Client: My target is a lipoyl-binding domain-containing protein from Pseudomonadota: MSEIELRSDVTGSVWRVLLKEGDAVDEDQSLMILESMKMEIPLAASESGRIARILVQEGDAIREGQVVAVLEV

My starting binder is this nanobody: QLQLQESGPGLVKPSETLSLTCTVSGGSVSEYHYYWGWIRQPPGKGLEWIGHILDNVYTRYEPSLENRVTISVDTSKNQFSLKLSSVTAADTAVYYCARSKFFGYYDHRGQGTLVTVSS

Predicted complex (target, then binder):
């Protein structure tokens, strides 16, 4: 099995975390909502798999390119 | 082609719950990465956002309505719904269901249904 890093496309903050470590996730399913300049930006799984780690929590500041979750695919 | 159609009672008594259903055809409410939402237009006023649901799990509502609104999805019927409790005359409006891929920007909207709150 291999791991895929999911990265933020924006600088902003984590608004909501929708799934947890160990959850199965489908391709394109949102696992968290990021917020930048008062806009919601869903972060979606790039492939189907399982959430191995969630590296951030609600309220955390994040930067563009930061790894926020890891999937096992 | 995706189509959205509102349905539900056109007349609701004060203090009761307004309940509307949006039937989706030509697409699926289960498709990820789309917001499914409700907006309304009171007589003589502009459009007001009520709320939306993303990926069957994430809801967000207009803060002034938050304690009275529930949006939910029925994937078996390919529908999503609005419940607005404790209605008053101020809730009289044309109600629209809508889909959005981009935050706050609807790419499809129903024709609208008038709901009147009156005794």
């Amino acid at each position: 099995m291999s791991e895929i890093e999911l990265r933020s496309d924006v600088t902003g903050s984590v608004w909501r975390v929708l799934l947890k470590e160990g959850d199965a996730v489908d391709e394109d399913q949102s696992l968290m909502i990021l917020e930048s300049m008062k806009m919601e930006i869903p972060l979606a799984a790039s492939e189907s798999g399982r959430i191995a780690r969630i590296l951030v929590q609600e309220g955390d500041a994040i930067r563009e390119g930061q790894v926020v979750a890891v999937l096992e695919v | 082609q995706l189509q959205l159609q509102e349905s539900g009672p056109g007349l609701v008594k004060p203090s009761e719950t307004l309940s509307l259903t949006c039937t989706v055809s030509g697409g699926s409410v289960s498709e990820y990465h789309y917001y499914w939402g409700w907006i309304r237009q009171p007589p003589g006023k502009g459009l007001e956002w009520i709320g939306h649901i993303l990926d069957n799990v994430y809801t967000r509502y207009e803060p002034s309505l938050e304690n009275r609104v529930t949006i939910s999805v029925d994937t078996s019927k390919n529908q999503f719904s609005l419940k607005l409790s404790s209605v008053t005359a101020a809730d009289t409006a044309v109600y629209y269901c809508a889909r959005s891929k981009f935050f706050g920007y609807y790419d499809h909207r129903g024709q609208g249904t008038l709901v009147t709150v009156s005794s």

Where do they meet?

Consultant: The structures and binding effects discussed here are all predicted, not measured. Numbering runs sequentially along each chain, without an antibody scheme.

The nanobody covers target strands bearing Trp15, Ile33, Glu40 and Pro42, and an acidic loop running from Asp26 to Ser30. Its CDR1 spans the loop and strands, as does CDR2, where binder Asp55 hydrogen-bonds to target Ser30. CDR3 rests against target Glu40.

Client: How does Arg60Ile, in CDR2, alter recognition of the target?

Consultant: Predicted recognition worsens sharply. Binder Arg60 lies against target Trp15 and forms a salt bridge with target Glu40. Isoleucine is shorter and uncharged, so it cannot supply that bridge. The mutant has no reliable pose, which leaves this explanation an inference.

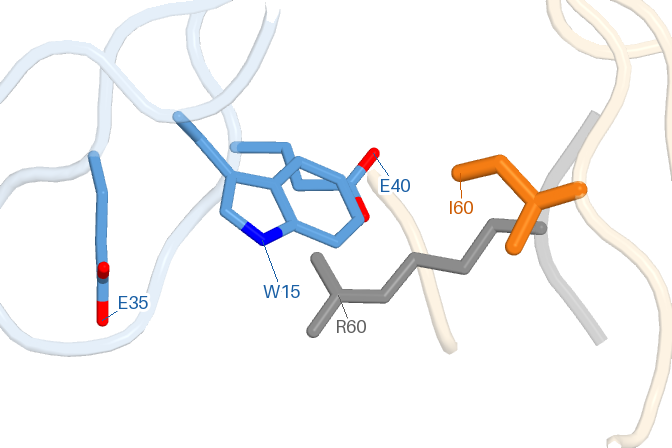
Arg60Ile near target Trp15, Glu35 and Glu40, with the old side chain gray, the new one orange and target residues blue. Dashes in these pictures mark polar contacts in a single prediction; the text goes by what most predictions agree on, which may be fewer bonds.

Client: After Phe102Gly, in CDR3, does the binder attach better than before?

Consultant: Yes, it is predicted to attach better, and becomes the best design so far. Neither residue holds a steady contact with the target, so direct contacts don't explain the gain. Removing the ring or freeing the backbone may help CDR3 settle.

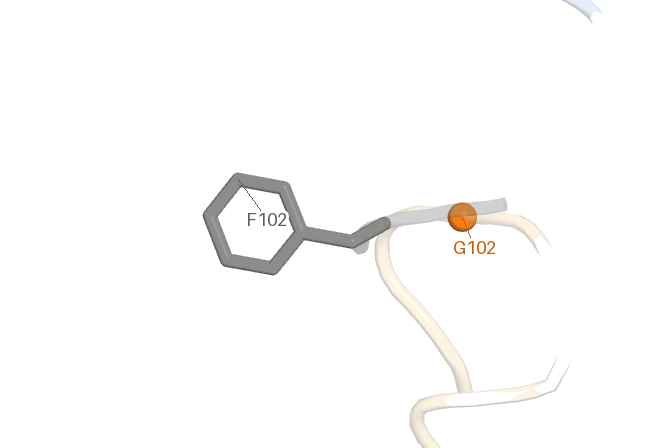
Phe102Gly, with no target residue close enough to be drawn.

Client: Would adding Tyr32Arg, in CDR1, be preferred over Phe102Gly alone?

Consultant: No, Phe102Gly alone is expected to bind far better. Binder Tyr32 hydrogen-bonds to target Asp26 and lies along target Asp26, Asp28 and Gln29. Arginine might seem suited to that acidic loop, but the mutant cannot be placed with confidence. The flat ring may matter more than an opposite charge.

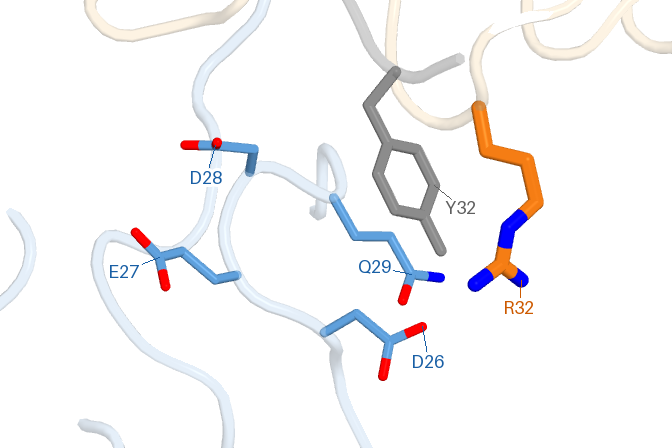
Tyr32Arg beside target Asp26, Glu27, Asp28 and Gln29.

Client: Should I be worried or hopeful about Tyr35Arg, also in CDR1?

Consultant: Worried, as binding is predicted to worsen greatly. Binder Tyr35 hydrogen-bonds to target Glu40 and rests on target Pro42. No dependable pose emerges with arginine. It can donate hydrogen bonds, but probably cannot reproduce the fit of an aromatic ring against proline.

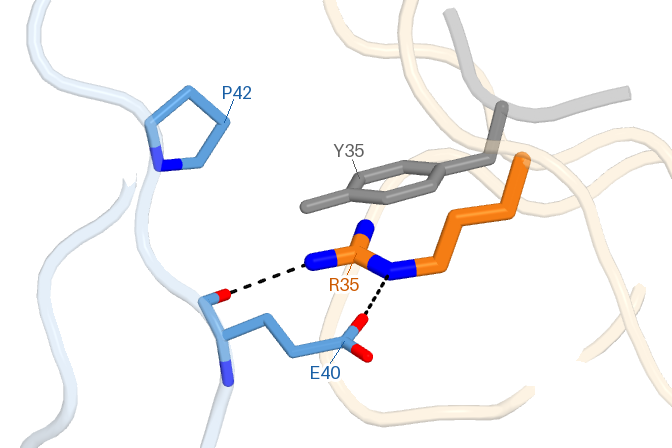
Tyr35Arg with target Glu40 and Pro42.

Client: What does Phe103Arg, in CDR3, do to recognition?

Consultant: Modelled recognition improves, so it joins Phe102Gly in the best design so far. Before this mutation, binder Phe103 sits against target Met39 and Ile41. Arginine keeps the Ile41 contact and adds a salt bridge to target Asp9, while its backbone hydrogen-bonds to the backbone of target Glu40. Its long chain plausibly provides packing while carrying a charge to the acid, though either new bond could contribute.

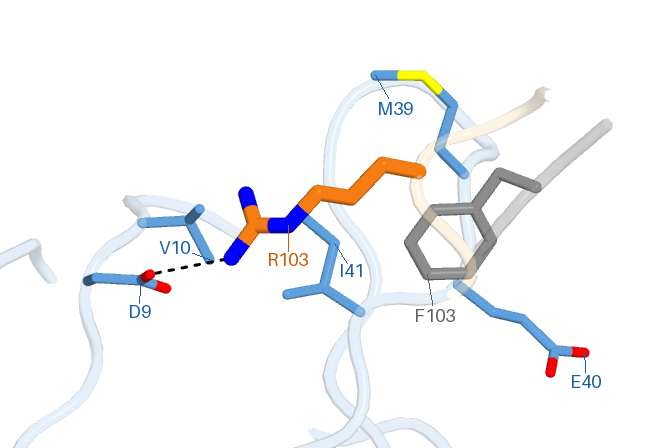
Phe103Arg near target Asp9, Val10, Met39, Glu40 and Ile41, with the old binder laid onto the new pose.

Client: Does the binder attach better with Gly104Ala, next door?

Consultant: No, it is expected to attach less well. Binder Gly104 only grazes target Met39, and alanine makes no lasting contact. Binder Arg103 loses its backbone hydrogen bond to target Glu40, and binder Leu54 shifts from target Ile33 to Pro42. Glycine may permit the loop shape that pairs the two backbones.

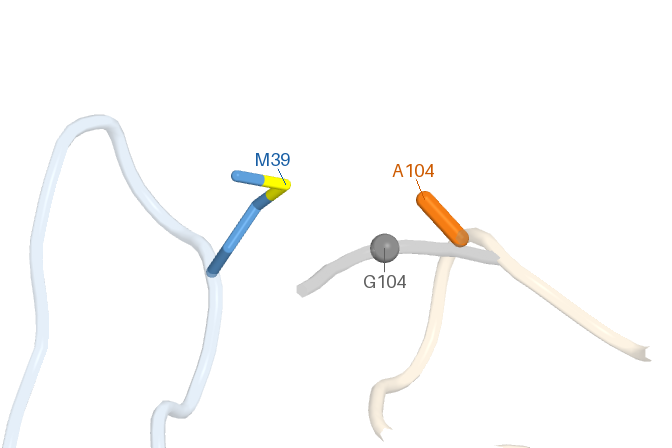
Gly104Ala beside target Met39.

Client: With both CDR3 mutations in place, would Tyr32Arg be preferred over the best design so far?

Consultant: No, the design with tyrosine is predicted to bind far better. The mutant gives up the ring lying along target Asp26, Asp28 and Gln29, and again lacks a trustworthy pose. Adding Phe103Arg does not appear to compensate.

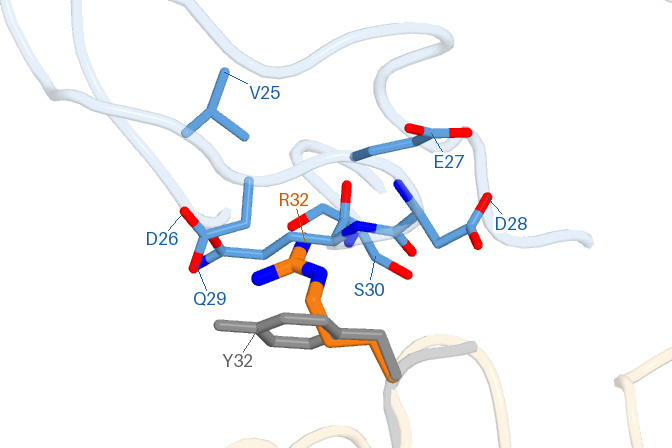
Tyr32Arg near target Val25 through Ser30, with the mutant laid onto the earlier design's pose.

Client: Is Tyr32Phe cause for concern or for hope?

Consultant: Neither, since computed binding stays about the same, and tyrosine is retained. Phenylalanine loses the hydrogen bond to target Asp26 but still covers target Asp26, Asp28 and Gln29. Together with the arginine mutants, this suggests that the ring does the work and the hydroxyl is dispensable.

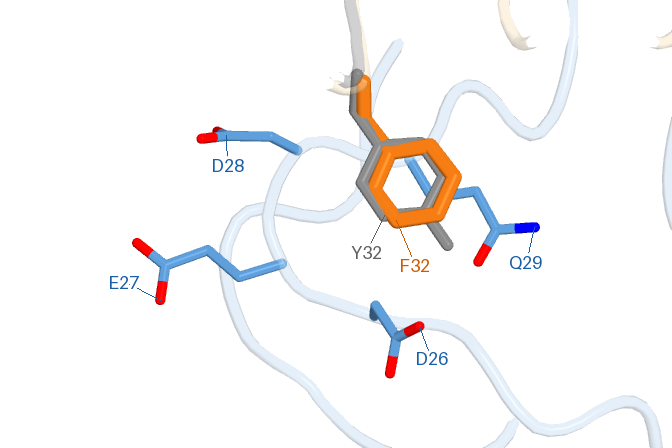
Tyr32Phe beside target Asp26, Glu27, Asp28 and Gln29.

Client: How does Arg60Val change recognition?

Consultant: It is predicted to become much worse. In the best design so far, binder Arg60 forms salt bridges with both Glu35 and Glu40 of the target and leans on its Trp15. Valine gives no reliable pose. Like isoleucine, it offers a branched hydrocarbon where the target seems to need reach and polarity.

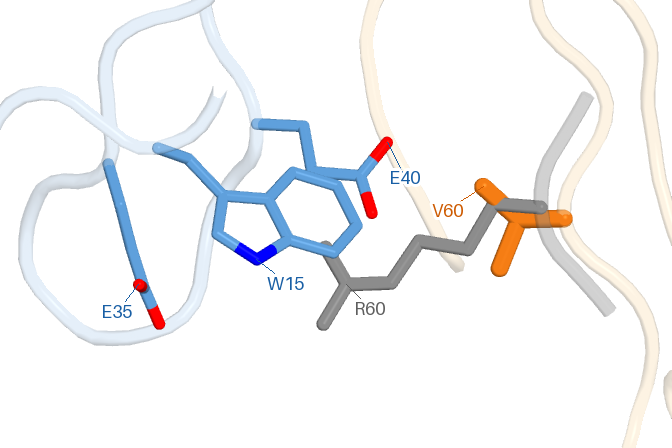
Arg60Val with target Trp15, Glu35 and Glu40.

Client: And after Arg60Tyr, does the binder attach better?

Consultant: No, modelled attachment is far weaker. Tyrosine could in principle stack on target Trp15 and donate a hydrogen bond, but it cannot replace the salt bridges, and its rigid ring may fit poorly. The pose is too uncertain to separate these causes.

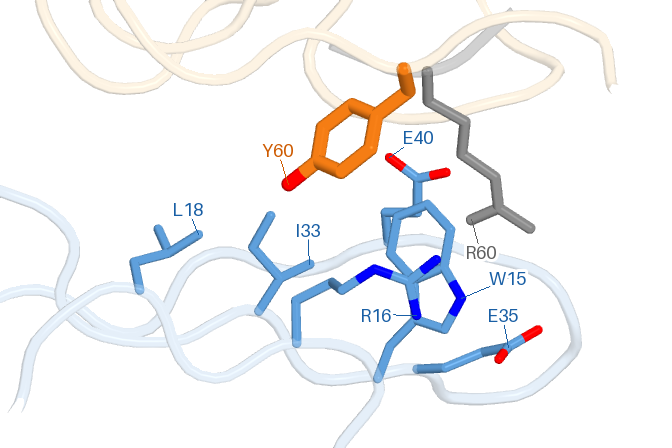
Arg60Tyr among target Trp15, Arg16, Leu18, Ile33, Glu35 and Glu40.

Client: Would the Arg60His mutant be preferred for engaging the target?

Consultant: No, it is predicted to bind less well, though the drop is smaller than with isoleucine, valine or tyrosine. Histidine still touches target Trp15 and Glu40 and hydrogen-bonds to the latter. Both salt bridges disappear, however, and binder Tyr58 loses its hydrogen bond and packing with target Glu40. A compact polar ring seems to do part of arginine's job.

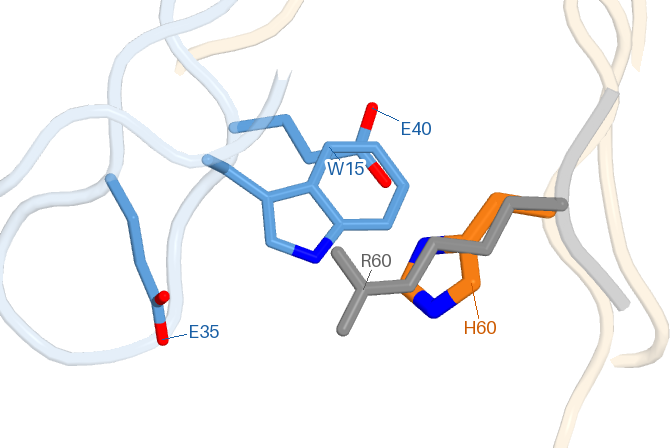
Arg60His with target Trp15, Glu35 and Glu40.

Client: Should Tyr58His, in CDR2, worry or encourage me?

Consultant: It should worry you, because expected binding falls steeply. Binder Tyr58 hydrogen-bonds to target Trp15 and Glu40 and nestles among target Arg16, Leu18, Ile33 and Glu40. Histidine retains only the Leu18 contact. Its smaller ring probably cannot cover the hydrophobic patch and also reach the polar partners.

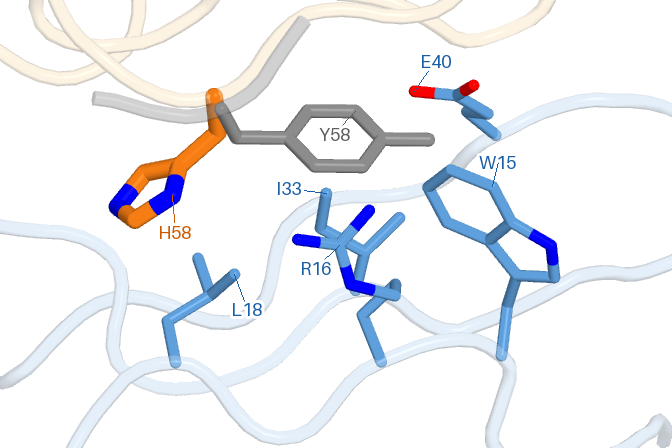
Tyr58His among target Trp15, Arg16, Leu18, Ile33 and Glu40.

Client: What happens to recognition with Arg60Asp?

Consultant: Predicted recognition worsens greatly. A short acid replaces the arginine that bridges target Glu35 and Glu40. Repulsion between like charges is plausible, but there is no convincing pose to inspect, and several neutral replacements also fare very badly, so losing arginine's contacts may be enough.

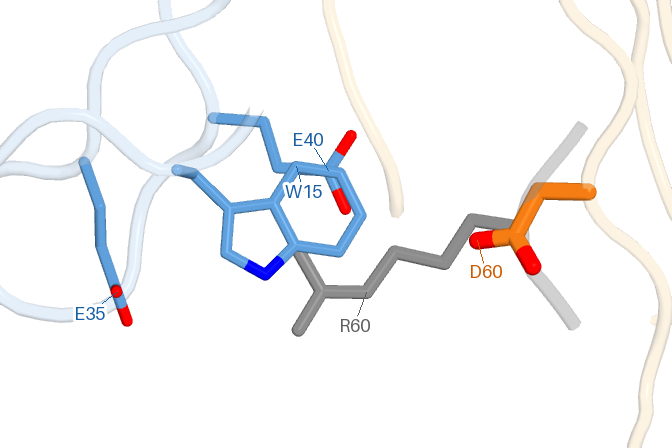
Arg60Asp with target Trp15, Glu35 and Glu40.

Client: Does His52Arg, in CDR2, make the binder attach better?

Consultant: No, it is expected to attach much less well. Binder His52 hydrogen-bonds to target Glu40, which binder Tyr35, Tyr58 and Arg60 also engage. The mutant's placement is unresolved. A longer, charged side chain may crowd this cluster or repel binder Arg60.

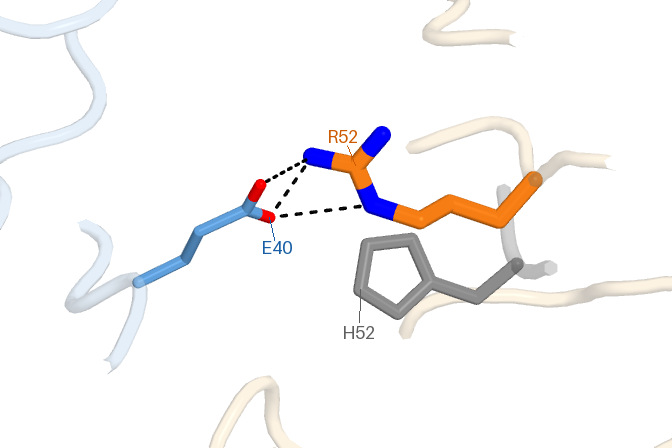
His52Arg beside target Glu40.

Client: Would His33Gly, in CDR1, be preferred over the best design so far?

Consultant: Yes, it is predicted to bind better, and is carried forward with both CDR3 mutations. Binder His33 rests on target Pro42, whereas glycine just brushes target Asp28. Binder Arg60 also loses its packing against target Glu40, while keeping the salt bridge. These losses don't explain a gain, although glycine might relieve crowding or backbone strain.

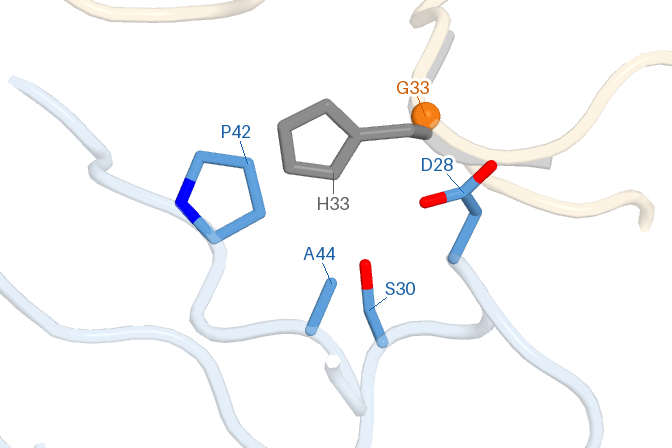
His33Gly near target Asp28, Ser30, Pro42 and Ala44.

Client: Should I expect harm or help from Gly33Asp at that same position?

Consultant: Harm, with a large fall in predicted binding. Glycine lightly touches target Asp28, and aspartate adds only glancing contacts with target Ser30 and Pro42. It brings a negative charge near the acidic loop without gaining a hydrogen bond, which is probably costly. Glycine's advantage over histidine suggests that size or flexibility matters too.

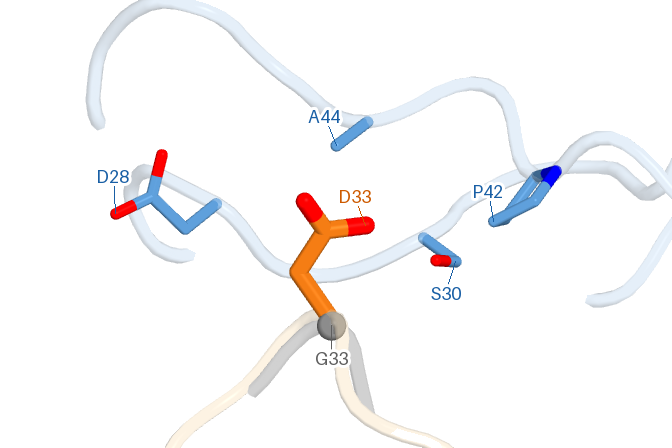
Gly33Asp near target Asp28, Ser30, Pro42 and Ala44.

Client: How does Arg103Trp, in CDR3, affect recognition?

Consultant: Computed recognition worsens, so arginine stays. At this stage binder Arg103 contacts target Ile41 and pairs its backbone with target Glu40. Tryptophan loses both interactions and simply lies against that glutamate. Binder Tyr35 also stops packing against target Glu40, while binder Leu54 gains contact with target Pro42. The bulky ring may push CDR3 out of register with the target strand.

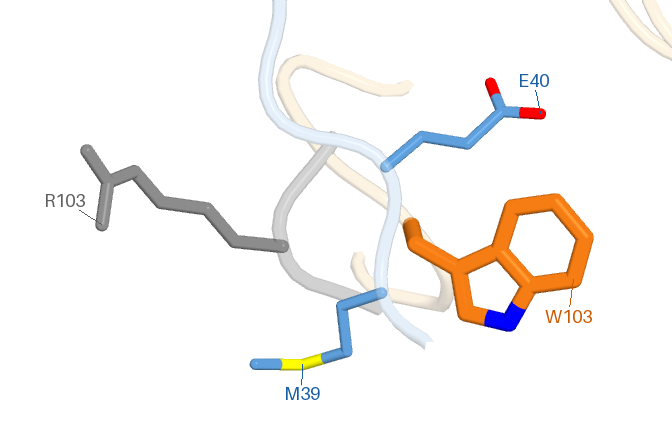
Arg103Trp near target Met39 and Glu40, with the old binder laid onto the new pose.

Client: Which design ranks highest overall?

Consultant: The one combining His33Gly, Phe102Gly and Phe103Arg. It is predicted to bind far better than the start, with a confidently modelled interface. Its sequence is: QLQLQESGPGLVKPSETLSLTCTVSGGSVSEYGYYWGWIRQPPGKGLEWIGHILDNVYTRYEPSLENRVTISVDTSKNQFSLKLSSVTAADTAVYYCARSKGRGYYDHRGQGTLVTVSS

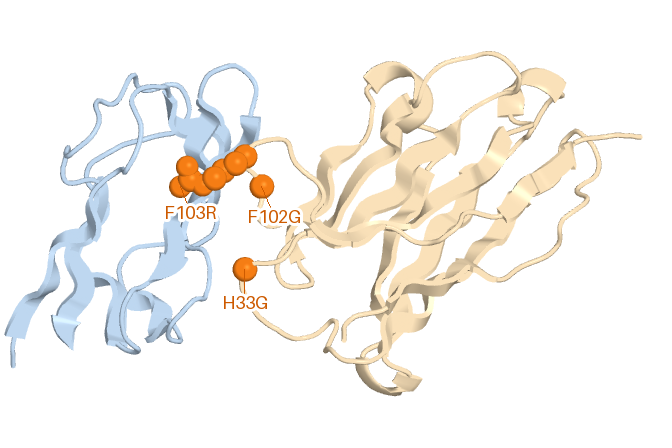
The final complex, with the target pale blue, the binder pale orange and His33Gly, Phe102Gly and Phe103Arg marked by orange spheres.

Client: So what does this target want from a binder?

Consultant: The predictions favor a polar network around target Glu40, with hydrogen bonds from binder Tyr35, His52 and Tyr58 and a salt bridge from binder Arg60. That arginine also reaches target Glu35 and Trp15, and outranks every replacement tried. Aromatic packing surrounds the network: binder Tyr58 covers target Leu18 and Ile33, binder Tyr35 meets target Pro42, and either tyrosine or phenylalanine at binder position 32 fits the acidic loop.

They also favor glycine at binder positions 33, 102 and 104, despite little direct contact, and arginine at 103. Its salt bridge to target Asp9 is absent from the final design, so the backbone pairing with target Glu40 and packing against target Ile41 look more durable.

The changes to avoid in the binder are acids at 33 or 60, hydrophobic replacements at 60, histidine at 58 and bulky aromatics at 103. Nor does an acidic target welcome positive charge everywhere: arginine at binder position 32, 35 or 52 greatly weakens predicted binding, probably because the rings there fit in ways that charge cannot replace.